Designing a minibinder for the rRNA N-glycosidase of Eragrostis curvula

Target sequence: MATEKKGYNVLDGRGPRAHISRKSMLAEVVKAVNGSEPVLNFYDSKGSFVQMQGYFFAPRPGGGTVSLDAVGLLCETWEEAEESVCYNLIRAAQRQLGVVVDDMNLGVAWGERREKERSAAIARAFRDGWDKTLGHLESVQKACDEMWVDAVREEPMPGVTTSIVGLAEWAEWCVWDGLAAKDDLEKSVG

Starting binder sequence: NEEIIKEIEELLDFNDKIMEKVKDYVKSGGSKEILKEILKELRELFKRTKDLGKEAKDNPDIEIKSEVLELVLVILKGAKIIERTIDEVEKNN

Structure prediction before any mutation:
Amino acid sequence: MATEKKGYNVLDGRGPRAHISRKSMLAEVVKAVNGSEPVLNFYDSKGSFVQMQGYFFAPRPGGGTVSLDAVGLLCETWEEAEESVCYNLIRAAQRQLGVVVDDMNLGVAWGERREKERSAAIARAFRDGWDKTLGHLESVQKACDEMWVDAVREEPMPGVTTSIVGLAEWAEWCVWDGLAAKDDLEKSVG
Amino acid sequence: NEEIIKEIEELLDFNDKIMEKVKDYVKSGGSKEILKEILKELRELFKRTKDLGKEAKDNPDIEIKSEVLELVLVILKGAKIIERTIDEVEKNN
Repeated sequence: MATEKKGYNVLDGRGPRAHISRKSMLAEVVKAVNGSEPVLNFYDSKGSFVQMQGYFFAPRPGGGTVSLDAVGLLCETWEEAEESVCYNLIRAAQRQLGVVVDDMNLGVAWGERREKERSAAIARAFRDGWDKTLGHLESVQKACDEMWVDAVREEPMPGVTTSIVGLAEWAEWCVWDGLAAKDDLEKSVG
Repeated sequence: NEEIIKEIEELLDFNDKIMEKVKDYVKSGGSKEILKEILKELRELFKRTKDLGKEAKDNPDIEIKSEVLELVLVILKGAKIIERTIDEVEKNN
């Protein structure tokens, strides 16, 4: 007699979960293709966010060597950035070398987990970028106050050390990061 | 959320009115009185936008938060134009 099964549906995210880091998965992918040890390093930063890049080399099936490279998402922490770039390296290996991940149950849970991870990353980017944006707006407001005080005193506009343009560009970077994260979420869902 | 959307619309209108005064500042050849008014209103615009951002920070509606960020982009562009315009007018005086 078959074991009794509850109406367990992994697709709705209610089931038990197993976590395998993307770095551990990348290591297995690299072993499978006899690749070099991946190099992961700094790519860029915007405010407190960091972004990693990575690459490794692998033999081509028909001979020669291929370079597999990726850039991860902007993330709040190095650990998150590392997860992102490792995921993208795994995808590059899938596309260019045909690596197959054998766990069918992991495939379904991965879909739901990836969506949760994207939503969480976007929420964190909005939260962190929000506070930084407010801080930069405070700086712009302060520069406006200084110009207004000078104008009220009828003194010449000073050779000002603080540029509104420069401060505004920092704030715009933070804003664009938040809007880009929302746009990425909408594309992922669609 | 209607209150936040209303404030966004009011701040966009405020920004537009400030930009019209910048045109008047240029036409006047750099009137100090118009400049003082522009800077006073720009200060108020940024204060109200910052206060709106604080209010919207914990709002769960991502579309509302996105609209606040788009407002911020508009007022930042305006501020850059204002500073550049002041510099250009004063260089010609």

Every structure here is computed, and each statement about binding is inferred from those models rather than measured.

What does K54E, in the binder's second helix, do to the starting design?

Prediction: Binding is essentially unchanged. Binder Lys54 only grazes target Leu134, and glutamate rests against it more fully, but neither that contact nor the reversed charge brings a clear gain. The starting sequence remains the template, meaning the best design so far, on which the next is built and against which it is judged.

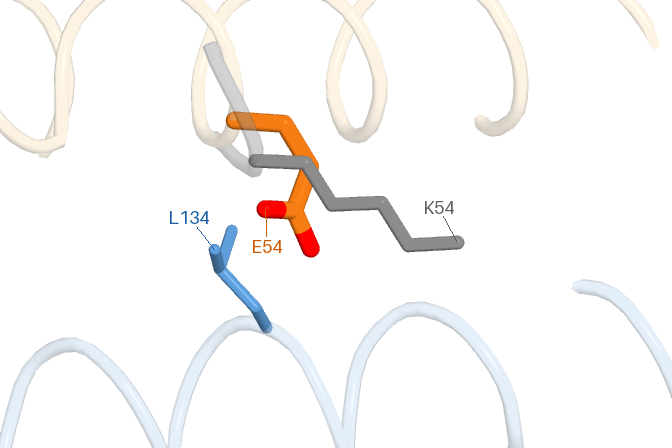
K54E beside target Leu134, with the old side chain in gray, the new one in orange and the target in blue. The close-ups each come from a single predicted structure, whose polar contacts are dashed; a bond that most other predictions lack is treated as absent in the text.

What happens with K57G, in the loop after the second helix?

Prediction: Binding is improved, and this design becomes the template. Binder Lys57 lies against target Trp130 and forms a salt bridge with target Asp131, whereas glycine only brushes the target's Arg127 and Trp130. Binder Gly53 also loses a backbone hydrogen bond to Trp130, while binder Phe46 gains contact with target Cys144. These contacts do not readily explain the gain, though glycine's flexibility may let the helices settle better.

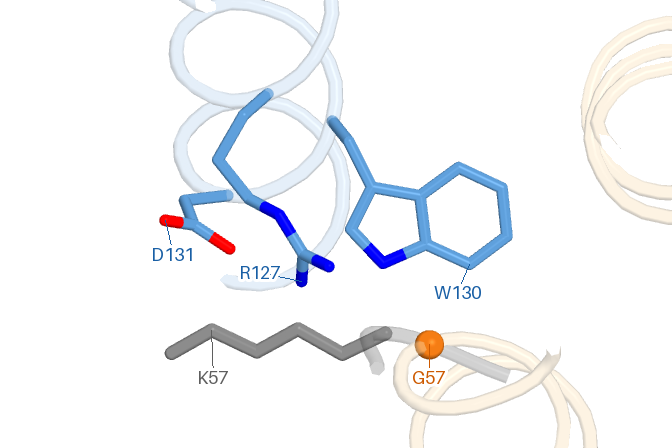
K57G with target Arg127, Trp130 and Asp131.

How do V68S and R84K fare together in the third helix?

Prediction: The pair reduces binding, so the template is kept. Binder Ser68 still meets target Trp130, but offers the ring less nonpolar surface than valine, and binder Lys65 loses its contact with that ring. Binder Lys84 stays against target Val165 without arginine's salt bridge to target Glu169. Either mutation, or both, could be responsible.

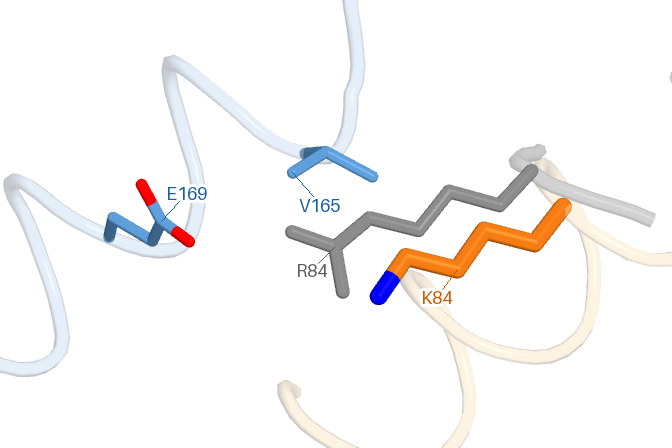
R84K with target Val165 and Glu169.

What follows from F46Y, in the second helix?

Prediction: Binding is greatly reduced, and the mutation is dropped. Binder Phe46 sits among target Leu137, Val140, Gln141 and Cys144. With tyrosine, the binder cannot be placed reliably, so there are no new contacts to interpret. One possibility is that this largely nonpolar patch has neither room nor a suitable partner for the added hydroxyl.

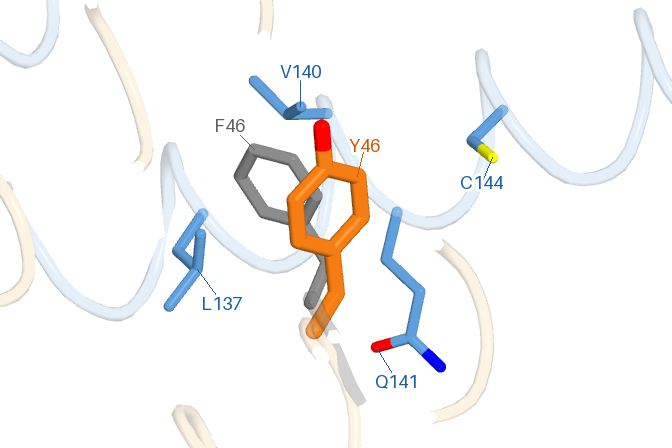
F46Y with target Leu137, Val140, Gln141 and Cys144.

How does the design respond to S66A, in the third helix?

Prediction: Binding stays about the same, and the template keeps Ser66. Serine and alanine both lie against target Lys182, which suggests that the serine hydroxyl contributes little.

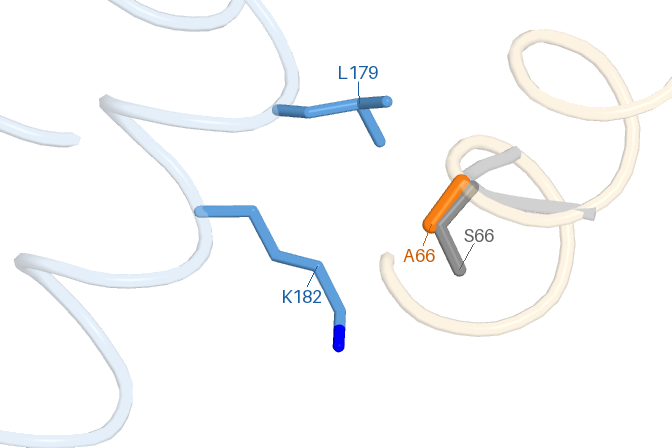
S66A with target Leu179 and Lys182.

What is the effect of I86L, late in the third helix?

Prediction: This mutation leaves binding effectively unchanged and is not carried forward. Both side chains only skim target Met147, so rearranging the same nonpolar atoms probably alters little that the target encounters.

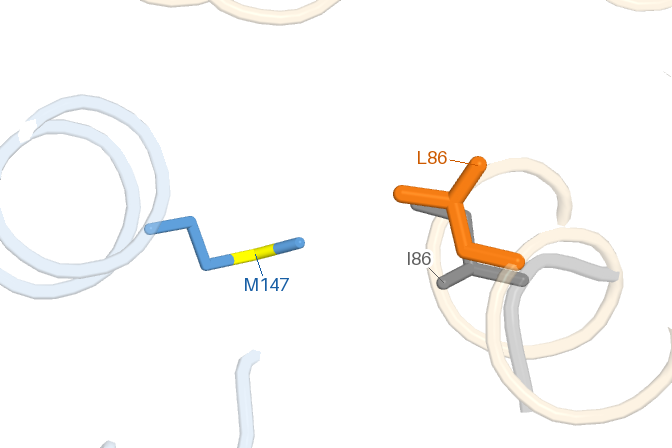
I86L beside target Met147.

What does R84Q do in the same helix?

Prediction: Binding is about level with the template, which retains Arg84. Glutamine preserves the contact with target Val165 but gives up the salt bridge to target Glu169. That bridge therefore seems dispensable. This casts suspicion on V68S in the earlier pair, although glutamine is not lysine and V68S is not tested alone.

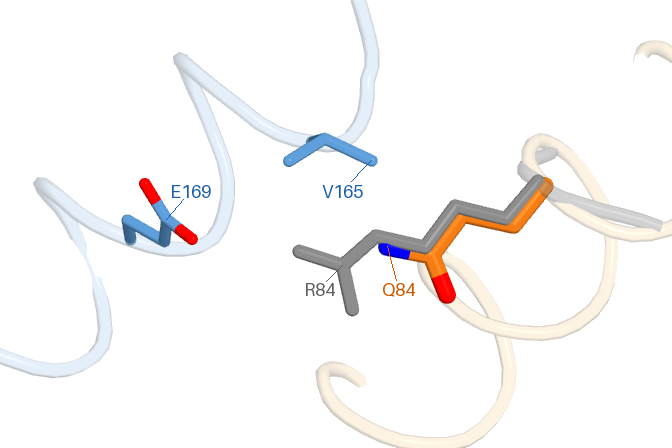
R84Q with target Val165 and Glu169.

How does G53M fare in the second helix?

Prediction: Binding improves, and Met53 joins the template. With no side chain, binder Gly53 makes only glancing contact with target Trp130 and Leu134. Methionine lies against both and against target Thr133. Binder Lys54 and Leu76 also gain contacts, with target Leu134 and Leu137 respectively, while binder Lys40 loses target Trp148. The flexible nonpolar chain plausibly fills an empty space, and methionine also favors a helix more than glycine does.

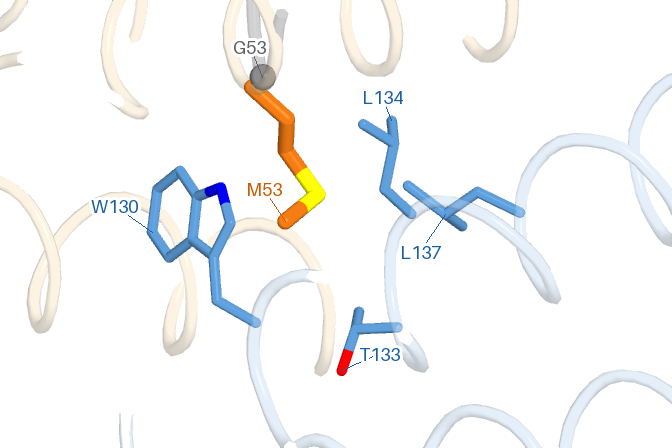
G53M with target Trp130, Thr133, Leu134 and Leu137.

What happens with E83M, in the third helix?

Prediction: The mutation improves binding and is carried forward. Binder Glu83 hydrogen-bonds to target Ser163 and to the backbone of target Ile164 and Val165. Methionine gives up those bonds, stays against Ile164 and Val165, and reaches target Met147 and Thr161. Covering this mostly nonpolar patch may be worth more than hydrogen bonds that require stripping water from a charged group.

Changes elsewhere may contribute too. Binder Lys36 and Lys54 gain salt bridges to target Glu154 and Glu138 respectively, and binder Lys40 regains target Trp148, while binder Val72 and Leu76 lose touch with target Leu137.

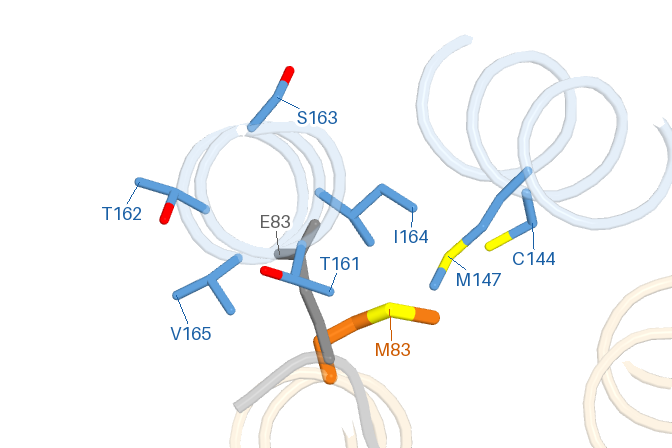
E83M with target residues including Met147, Thr161, Ser163, Ile164 and Val165.

What do K65R and V68I do together, early in the third helix?

Prediction: Binding shows no clear change, and neither mutation is kept. Binder Arg65 meets target Phe126 and Trp130 as lysine does, and binder Ile68 keeps valine's contact with Trp130. The arginine brings a like charge near target Arg127, which meanwhile gains a backbone hydrogen bond with binder Gly57 and a salt bridge with binder Asp58. Binder Ala56 loses contact with Trp130. These gains and losses may cancel.

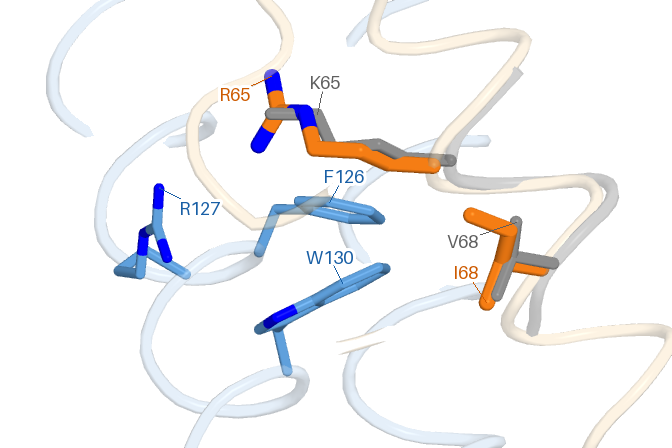
K65R and V68I with target Phe126, Arg127 and Trp130.

How does the design respond to M83H?

Prediction: Binding is sharply reduced, so Met83 stays. Histidine touches target Ser163, Ile164 and Val165 and hydrogen-bonds to the Ile164 backbone, but lacks methionine's contacts with target Met147 and Thr161. Binder Ile86 loses those same residues, and binder Asp87 loses Thr161. A rigid, polar ring seems a poor substitute for a chain that can mold itself to this patch.

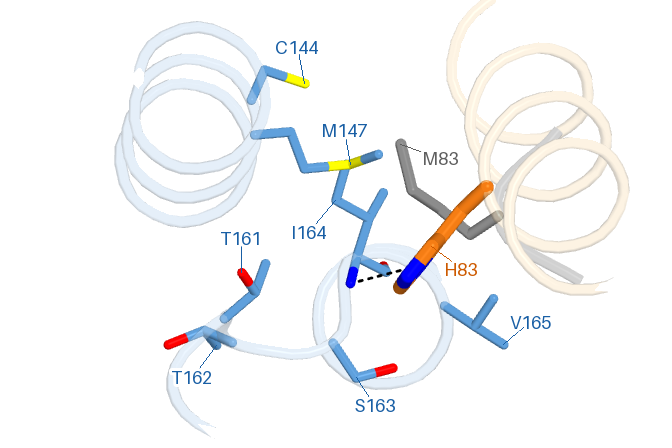
M83H with target residues including Met147, Thr161, Ser163, Ile164 and Val165.

What is the effect of L69V, in the third helix?

Prediction: This design has reduced binding, and the template keeps Leu69. Leucine spans target Phe126, Trp130, Gly178 and Leu179. Valine holds Trp130 and Leu179 and picks up target Val175, but loses Phe126 and Gly178. Binder Val72 also parts from Val175, and binder Ile86 from target Thr161. The shorter side chain probably cannot bridge this hydrophobic surface as well.

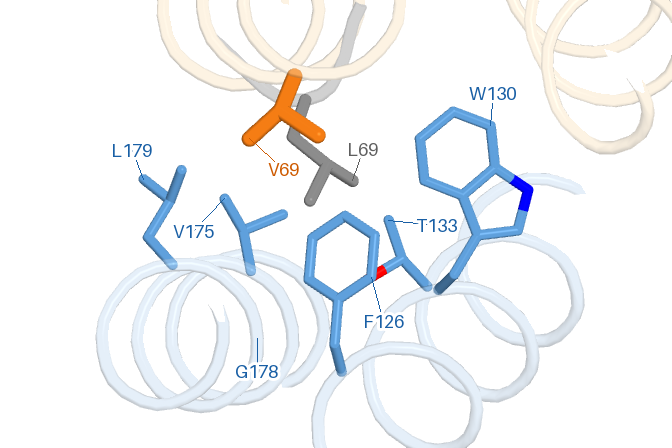
L69V with target Phe126, Trp130, Thr133, Val175, Gly178 and Leu179.

How do F46L and A56I fare together in the second helix?

Prediction: Binding is improved, and both mutations enter the template. Binder Leu46 keeps phenylalanine's contacts with target Val140, Gln141 and Cys144 but not Leu137, and binder Lys47 gains contact with Gln141. Binder Ile56 meets target Trp130 as alanine does, with more nonpolar surface to offer. Leucine may fit more easily, or isoleucine may cover the ring better, but the credit cannot be assigned to either alone.

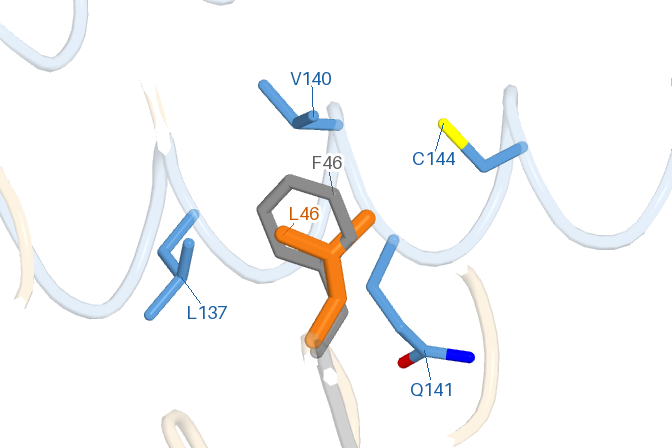
F46L with target Leu137, Val140, Gln141 and Cys144.

What follows from I56L?

Prediction: Binding is much the same, so Ile56 stays. Both side chains rest on target Trp130, which appears indifferent to where a nonpolar chain of this size branches.

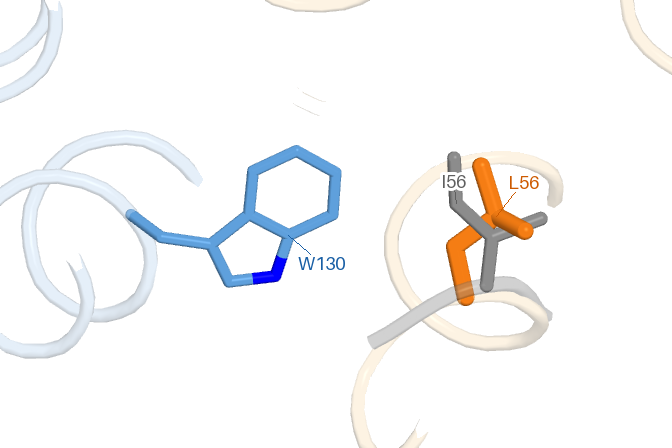
I56L beside target Trp130.

What does M83E, a return to the starting residue, do in this template?

Prediction: The reversal reduces binding and is discarded. Glutamate recovers its hydrogen bonds to target Ser163 and the backbone of target Ile164 and Val165, but loses target Met147 and Thr161. Binder Lys36 loses its salt bridge to target Glu154, and binder Lys40 and Arg43 no longer touch target Trp148. Nonpolar coverage again seems to outweigh hydrogen bonding at this position.

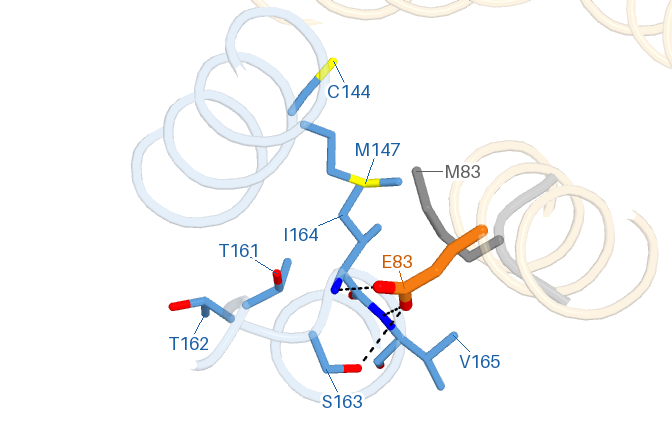
M83E with target residues including Met147, Thr161, Ser163, Ile164 and Val165.

The best design overall carries F46L, G53M, A56I, K57G and E83M. Its predicted binding is greatly improved over the start, and its interface is modelled with confidence.

Final binder sequence: NEEIIKEIEELLDFNDKIMEKVKDYVKSGGSKEILKEILKELRELLKRTKDLMKEIGDNPDIEIKSEVLELVLVILKGAKIIMRTIDEVEKNN

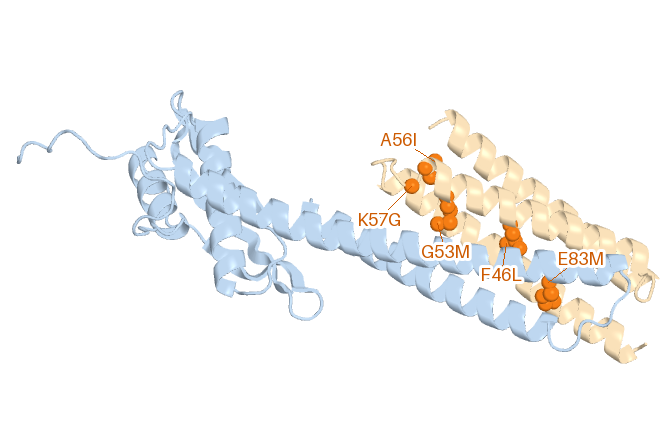
The whole final complex, with the target in pale blue, the binder in pale orange and the side chains that differ from the start as orange spheres.

For this target, the predictions favor a broad nonpolar face across the binder's second and third helices. Binder Met53, Ile56, Val68 and Leu69 gather around target Trp130. Methionine is preferred to glycine at 53 and leucine to valine at 69, while isoleucine and leucine serve equally at 56. Binder position 46 suits a nonpolar side chain against target Val140 and Cys144, and position 83 favors methionine reaching target Met147 and Thr161. In the binder's loop, glycine is preferred to lysine at 57.

The final model also places binder Leu39, Leu42, Leu73 and Leu76 in the interface, with salt bridges from binder Lys36, Arg43, Glu63 and Lys80 to target Glu154, Asp145, Lys182 and Glu172 respectively, though none of these positions is tested by mutation. Binder positions 54, 66, 84 and 86 tolerate the single mutations tried. The predictions argue against tyrosine at 46, valine at 69, the pairing of Ser68 with Lys84, and histidine or glutamate at 83, even though these last two offer hydrogen bonds.